Scientist: The target is a GNAT family acetyltransferase from Acaryochloridaceae: MPIDSSLDSELKVTRTIYADHANDIFLIRQQVFHIEQNIDPELDMDGEDETANHFVAYWQQQPVGIARIRAYGDGTQAKIERVAVLEGFRQQGIGKAITTAALQYAQQQGFATAILYAQSQSASFYEQFGFERRGDPFLQADMLHIAMVKNLAETPRQDSTS

The starting design is an 89-residue minibinder: MKISEEERKKVIERLEEFIDKIKEMQKNGITDLKSFNEYFQILAKFLSEIFGKKSEVFLYKAYYFLYKAFKKGNTDIKLEDLLAYLAKQ

Predicted complex (target, then binder):
Amino acid sequence: MPIDSSLDSELKVTRTIYADHANDIFLIRQQVFHIEQNIDPELDMDGEDETANHFVAYWQQQPVGIARIRAYGDGTQAKIERVAVLEGFRQQGIGKAITTAALQYAQQQGFATAILYAQSQSASFYEQFGFERRGDPFLQADMLHIAMVKNLAETPRQDSTS
Amino acid sequence: MKISEEERKKVIERLEEFIDKIKEMQKNGITDLKSFNEYFQILAKFLSEIFGKKSEVFLYKAYYFLYKAFKKGNTDIKLEDLLAYLAKQ
Repeated sequence: MPIDSSLDSELKVTRTIYADHANDIFLIRQQVFHIEQNIDPELDMDGEDETANHFVAYWQQQPVGIARIRAYGDGTQAKIERVAVLEGFRQQGIGKAITTAALQYAQQQGFATAILYAQSQSASFYEQFGFERRGDPFLQADMLHIAMVKNLAETPRQDSTS
Repeated sequence: MKISEEERKKVIERLEEFIDKIKEMQKNGITDLKSFNEYFQILAKFLSEIFGKKSEVFLYKAYYFLYKAFKKGNTDIKLEDLLAYLAKQ
């Protein structure tokens, strides 16, 4: 089911499987990770895409942002990863819409926690969603990262109005 | 992956053009990842227009094959080897 962030028809976030949207996901990853950030594609291509869930944000039907979510650790954690928004579309709430959709999905699926490895300059963005830093910074893809965790298990959801 | 024979012919031609381009880059000493990615982006947009949102893993797998060949400095990249690799997937 696509997730609509209460914006009009200009922005839609769709949860999908890789096979249905592989080209849109690849093109955004290539632009943001491979070209802009100069990340070695072998680090991006880890074999997890075909079994993960993916989010694609569309702005006026153009794909402009992505994220991946998969079961992690002992299966009780949802790992949010590969979050990217095209440069021309940043600072317009798209990253927030994608992160919100991913967290809603993780909670609906019954995961106990959400985890992500944030680039250090992005940690404060995720803190606004209740993620907390864990451990020391570490290098991944030659960039500084920090693990961030959010507890999902104690946040009940109820539909009080329809 | 089902496309028209005309579309299939265009895809083959663009793959050959890209392979020729990366061979030219390698012969001219251009080996940086950024240059490779920028040229591949042009091919990727073309393939995306032909196959739409459901081109499955074709674009991803073609990128992986061509990138590894480019990274190794392989000036003997052949279209038939790429197509054979993709057919195994």

Where do they meet?

Colleague: The structures and outcomes are all computed rather than measured, with each mutation's effect inferred from how a model rates the interface. Binder helices 2 and 3 lie against a largely helical patch. The binder's F40, L59 and Y63 gather around target F26, while its L33, Y63 and Y67 cover target P41. At the polar edges, binder G52 and S55 hydrogen-bond to target N23, and binder K71 forms salt bridges with target D40 and E42.

Scientist: Does A44Y+K45Q, in binder helix 2, make the association less stable?

Colleague: Yes, the predicted association becomes less stable. Binder A44 only grazes target F26, L27 and Q30, and K45 grazes that same leucine. The mutant cannot be placed reliably. Tyrosine may be too bulky here, but its effect can't be separated from the loss of lysine.

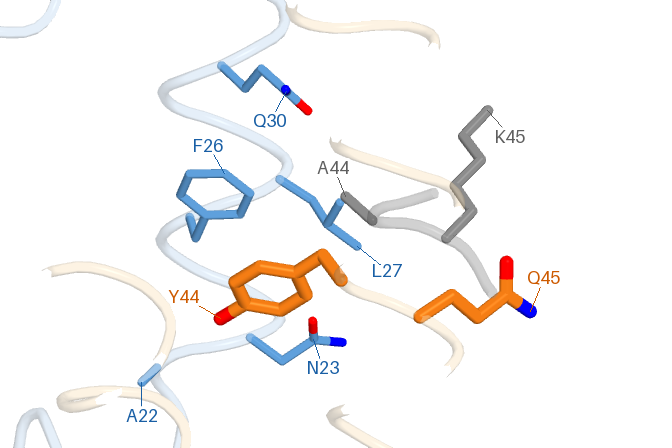
A44Y+K45Q near target A22, N23, F26, L27 and Q30, with old side chains gray, new ones orange and target residues blue. Throughout, dashed lines are the polar contacts of just the one model drawn; a bond that most other predictions lack is treated as absent in the text.

Scientist: In which direction does S48I, in the same helix, push binding?

Colleague: Upward, in the prediction, making this the running best. Serine and isoleucine both just brush target N23 and L27, so local contacts don't explain the gain. Elsewhere, binder K53 gains a hydrogen bond to the backbone of target D20, while binder N37 loses its backbone hydrogen bond to target Q30.

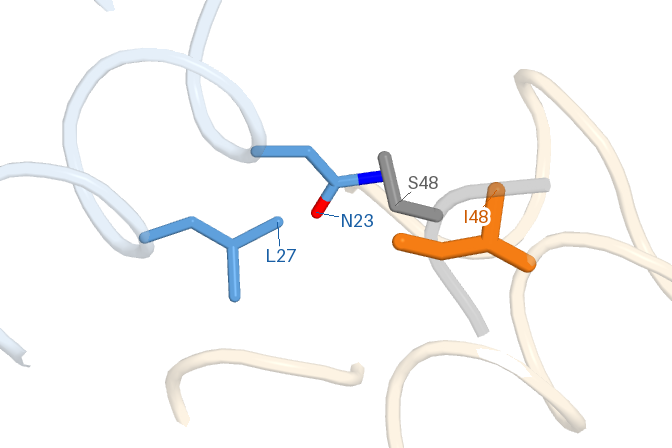
S48I beside target N23 and L27.

Scientist: Does the N37S+Y63V mutant hold the target more tightly?

Colleague: Seemingly not; its predicted grip loosens greatly. In helix 2, binder N37 rests on target Q30 and I35, and in helix 3, Y63 spans target F26, P41 and M45. The mutant has no dependable pose, perhaps because the shorter side chains can't reach across those surfaces.

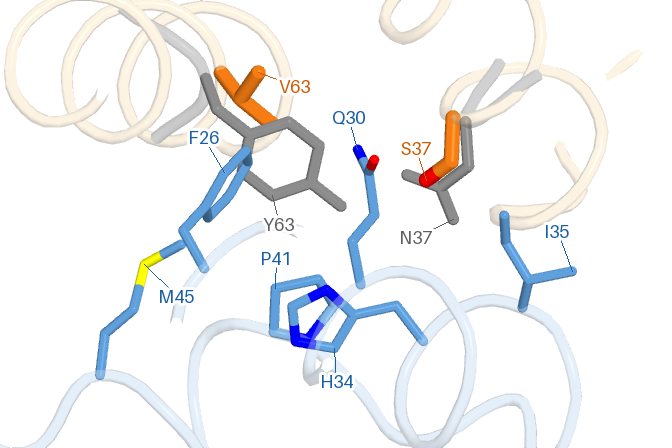
N37S+Y63V laid onto the earlier pose, with target F26, Q30, H34, I35, P41 and M45.

Scientist: Does L59M, in helix 3, destabilize the complex?

Colleague: No, modelled stability is about the same, and leucine stays. In the running best it skims target N23, whereas methionine lies against target F26. Hydrophobic side chains of similar size may be interchangeable here.

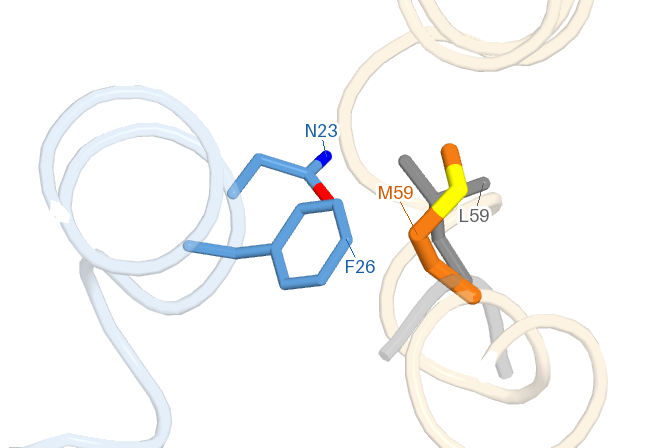
L59M beside target N23 and F26.

Scientist: Which way does F40R, in helix 2, move binding?

Colleague: Sharply downward, by the prediction. Binder F40 sits against target F26, and with arginine the binder's placement becomes uncertain. A charged group probably makes a poor substitute in this hydrophobic cluster.

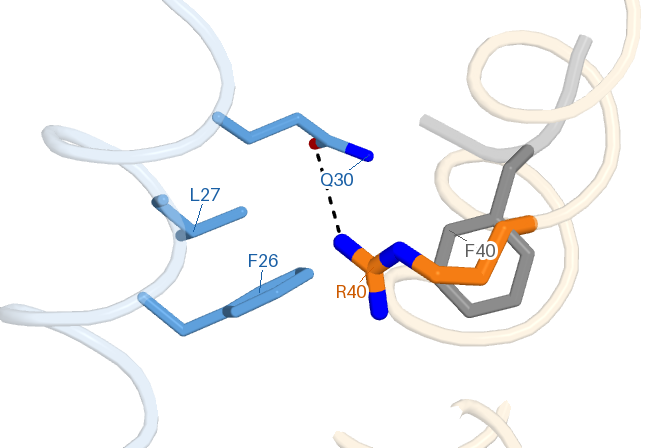
F40R with target F26, L27 and Q30.

Scientist: Does E56V+Y63N, both in helix 3, give a tighter hold?

Colleague: Apparently not; the computed hold loosens, and no clear pose emerges. Binder E56 lies along target H21, A22 and N23, hydrogen-bonding to that alanine's backbone, while binder Y63 covers target F26, P41 and M45. Valine's side chain can't make the bond and asparagine lacks the ring, so either could contribute.

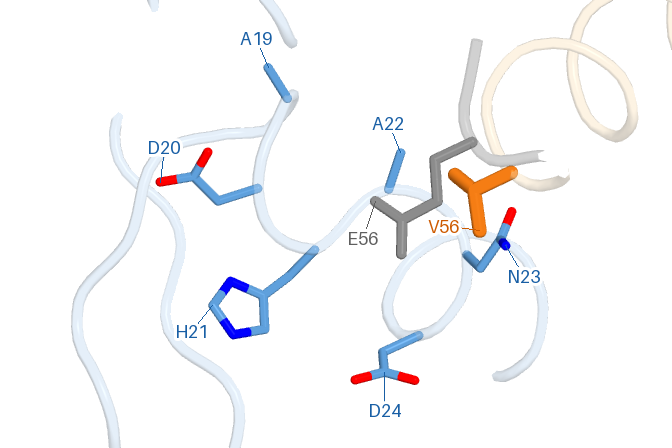
E56V in the double mutant laid onto the earlier pose, with target A19 through D24.

Scientist: Does K34L+A44G, in helix 2, make the association less stable?

Colleague: Yes, it is predicted to be less stable. Binder K34 and A44 make only glancing contact with target I35 and L27, respectively, and the mutant's placement is unresolved, so contacts say little. Glycine might weaken the helix by making its backbone more flexible.

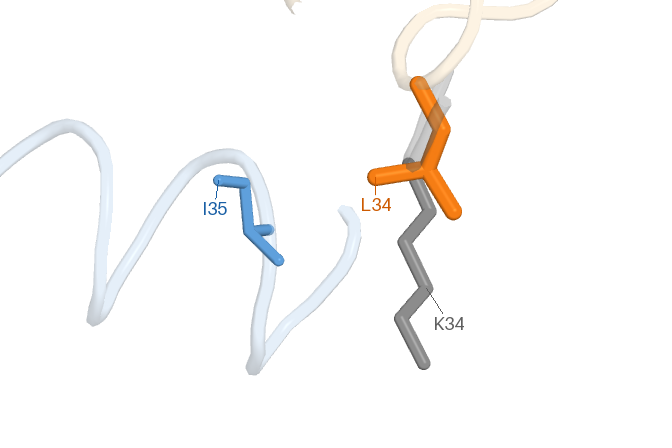
K34L beside target I35.

Scientist: In which direction does A44S alone push binding?

Colleague: Upward, as modelled, so it joins S48I in the running best. Serine, like alanine, hardly reaches target L27. Elsewhere, binder Y63 gains packing and a hydrogen bond with target H34, although binder E56 comes near the like charge of target D24. The benefit may come indirectly, from how the helices settle.

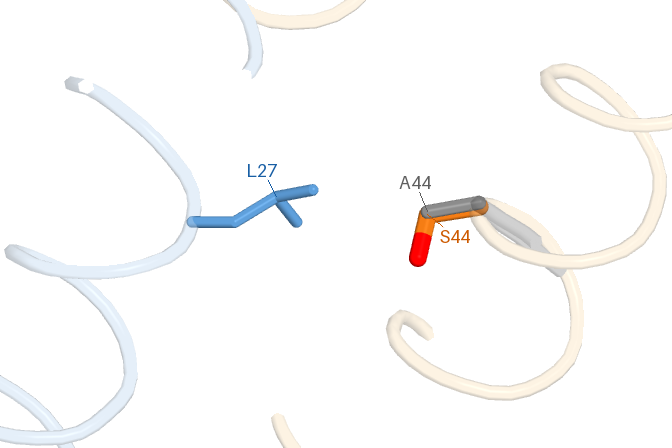
A44S beside target L27.

Scientist: Does the L33V+F40M mutant, altered in helix 2, grip more tightly?

Colleague: Seemingly not; its expected grip is far looser, with no trustworthy pose. Binder L33 nestles against target H34, N38 and P41, and binder F40 against target F26. Both replacements are still hydrophobic, which suggests that reach or shape matters at one position or both.

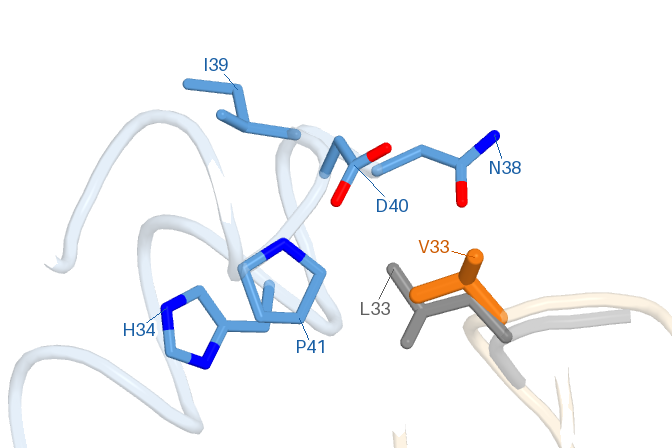
L33V with target H34, N38, I39, D40 and P41.

Scientist: Is the complex less stable with L33F+Y64F?

Colleague: Yes, computed stability falls. Binder F33 meets target D40 and P41, giving up leucine's contacts with target H34 and N38. In helix 3, binder F64 keeps tyrosine's contact with target M45, while binder Y60 leaves target Y18 and A22. The ring at 33 may shift the binder, though neither mutation is tested alone.

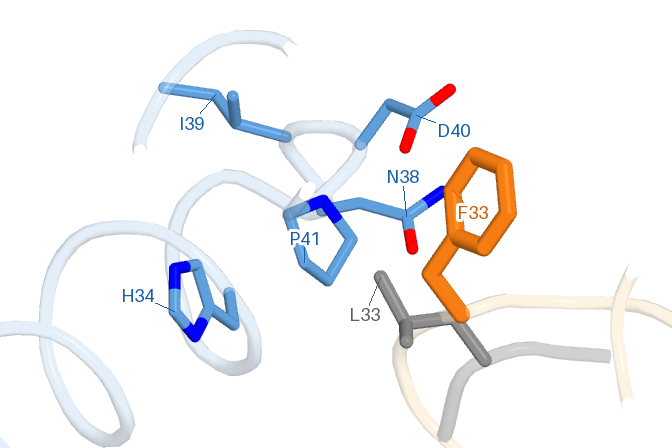
L33F with target H34, N38, I39, D40 and P41.

Scientist: Where does N37D+Y63F take binding?

Colleague: Steeply downward in the prediction, leaving the pose in doubt. Binder N37 hydrogen-bonds to target Q30 and touches I35, and binder Y63 hydrogen-bonds to target H34 amid its broad packing. Phenylalanine keeps the ring but loses the hydroxyl, and aspartate introduces a negative charge. Either could upset these polar contacts.

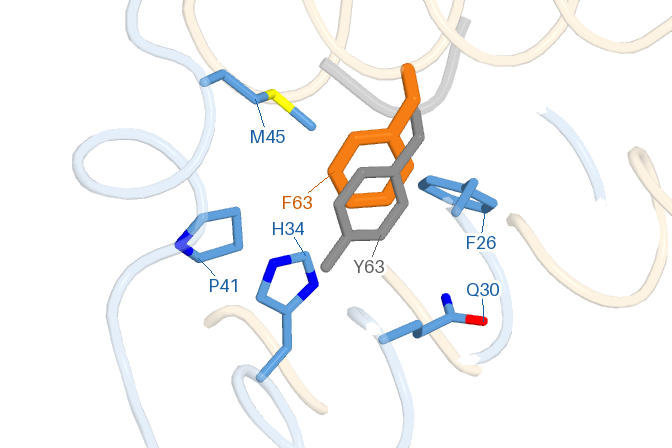
Y63F with target F26, Q30, H34, P41 and M45.

Scientist: Does E56V on its own tighten the hold?

Colleague: It seems not; the modelled hold weakens. Valine rests on target Y18 and A22 and avoids the like charge of target D24, but forfeits a hydrogen bond to the backbone of target N23. Binder F40 also leaves target F26, and binder N37 loses its bond to target Q30. Those losses may outweigh any relief from repulsion.

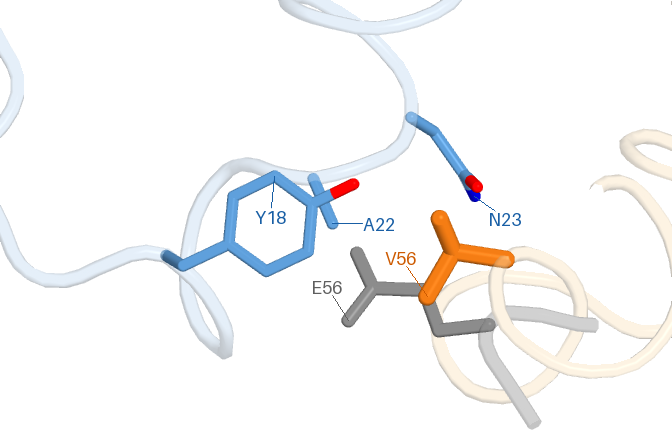
E56V with target Y18, A22 and N23, the old binder laid onto the new pose.

Scientist: Does L59A make the association less stable?

Colleague: Yes, far less stable, according to the prediction. Binder L59 now presses against target F26, whereas alanine merely grazes target N23. Binder Q41 and I48 pick up contacts, but these apparently can't replace hydrophobic bulk beside the target's ring.

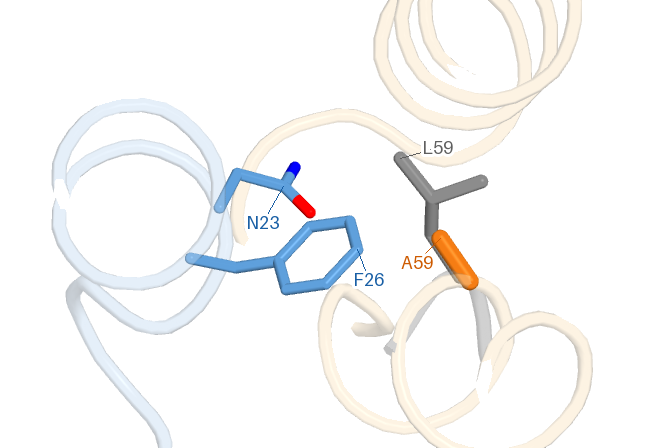
L59A beside target N23 and F26.

Scientist: In which direction does N37A+E56H push binding?

Colleague: Strongly upward, as computed, and both enter the running best. Binder A37 keeps the contact with target I35 but drops the hydrogen bond to target Q30. Binder H56 settles on target A19 and A22, and binder K34 and E38 close in on target I35. Removing the negative charge near target D24 may help, but valine does that too and fares worse. Histidine's fit or the smaller residue at 37 could make the difference.

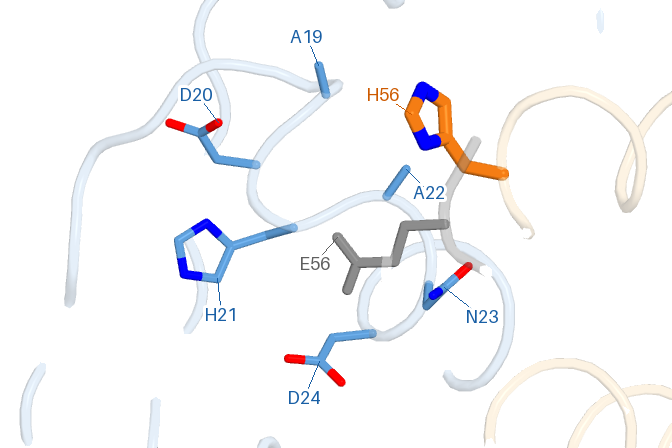
E56H with target A19 through D24.

Scientist: Does the Q41H+Y64L mutant hold on more tightly?

Colleague: Seemingly yes; its predicted grip tightens, and it becomes the running best. In helix 2, binder Q41 touches target Q30 and hydrogen-bonds to Q31. Histidine bonds to both and lies against target L27 and Q31. Binder L64 gives up tyrosine's hydrogen bond to target E42 and contact with M45, fitting against target P41 and E42. The richer polar network is a plausible cause, but the gain belongs to the pair.

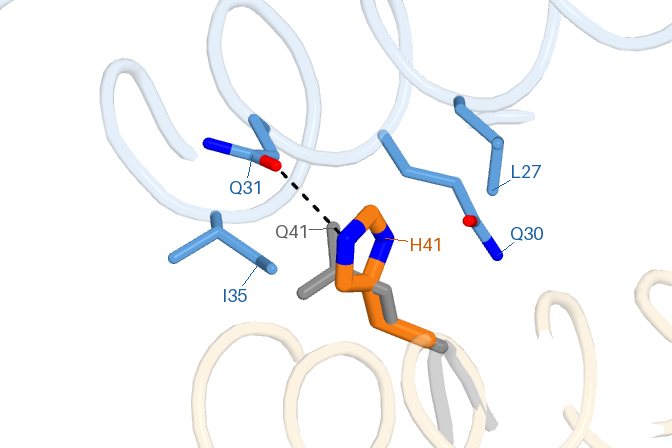
Q41H with target L27, Q30, Q31 and I35.

Scientist: Does K68R, in helix 3, destabilize the association?

Colleague: No, expected stability is about the same, so lysine stays. Both side chains touch target E42 and form a salt bridge with it, suggesting either positive group serves. A new salt bridge from binder K53 to target D20 brings no clear benefit.

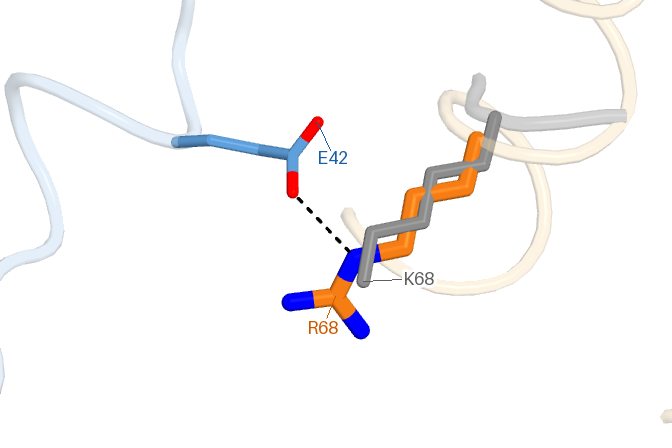
K68R beside target E42.

Scientist: Which way does K45F+L59W send binding?

Colleague: Far downward, in the model. Binder K45 leans on target L27, whereas phenylalanine only skims target N23. Binder W59 still meets target F26, but binder L33 loses target H34, N38 and P41. The added bulk may tilt that end of helix 2 away.

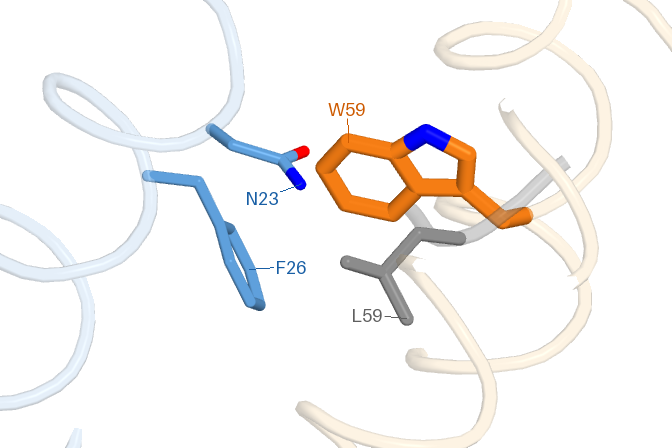
L59W beside target N23 and F26.

Scientist: Which design comes out best overall?

Colleague: The one carrying N37A+Q41H+A44S+S48I+E56H+Y64L. It is predicted to bind far better than the start, with a confidently modelled interface.

Its sequence is: MKISEEERKKVIERLEEFIDKIKEMQKNGITDLKSFAEYFHILSKFLIEIFGKKSHVFLYKAYLFLYKAFKKGNTDIKLEDLLAYLAKQ

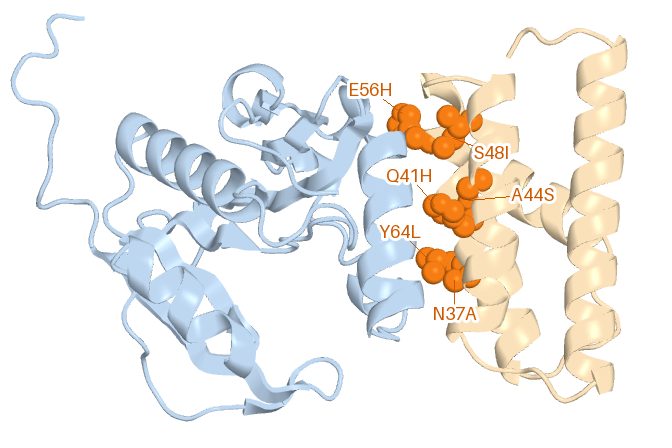
The final complex, with the target pale blue, the binder pale orange and side chains that differ from the start as orange spheres.

Scientist: So what does this target want from a binder?

Colleague: The predictions favor a hydrophobic center of the right shape: leucine or methionine at binder position 59 against target F26, tyrosine at 63 across target F26, Q30, H34 and P41, and leucine at 33 beside target H34, N38 and P41. They also favor keeping binder F40, although it isn't among the final contacts.

Around that center, they favor a small serine at binder position 44, which ends up hydrogen-bonded to target Q30, and isoleucine at 48 against target N23 and L27. Binder A37 with H56, and H41 with L64, are supported only as pairs. Positive side chains at binder positions 68 and 71 complement the target's acidic D40 and E42 edge.

They disfavor arginine at binder position 40, alanine at 59 and valine at 56. Judging only from double mutants, they also argue against replacing binder L33 or Y63, putting glycine or tyrosine at 44, or adding large rings at 45 and 59.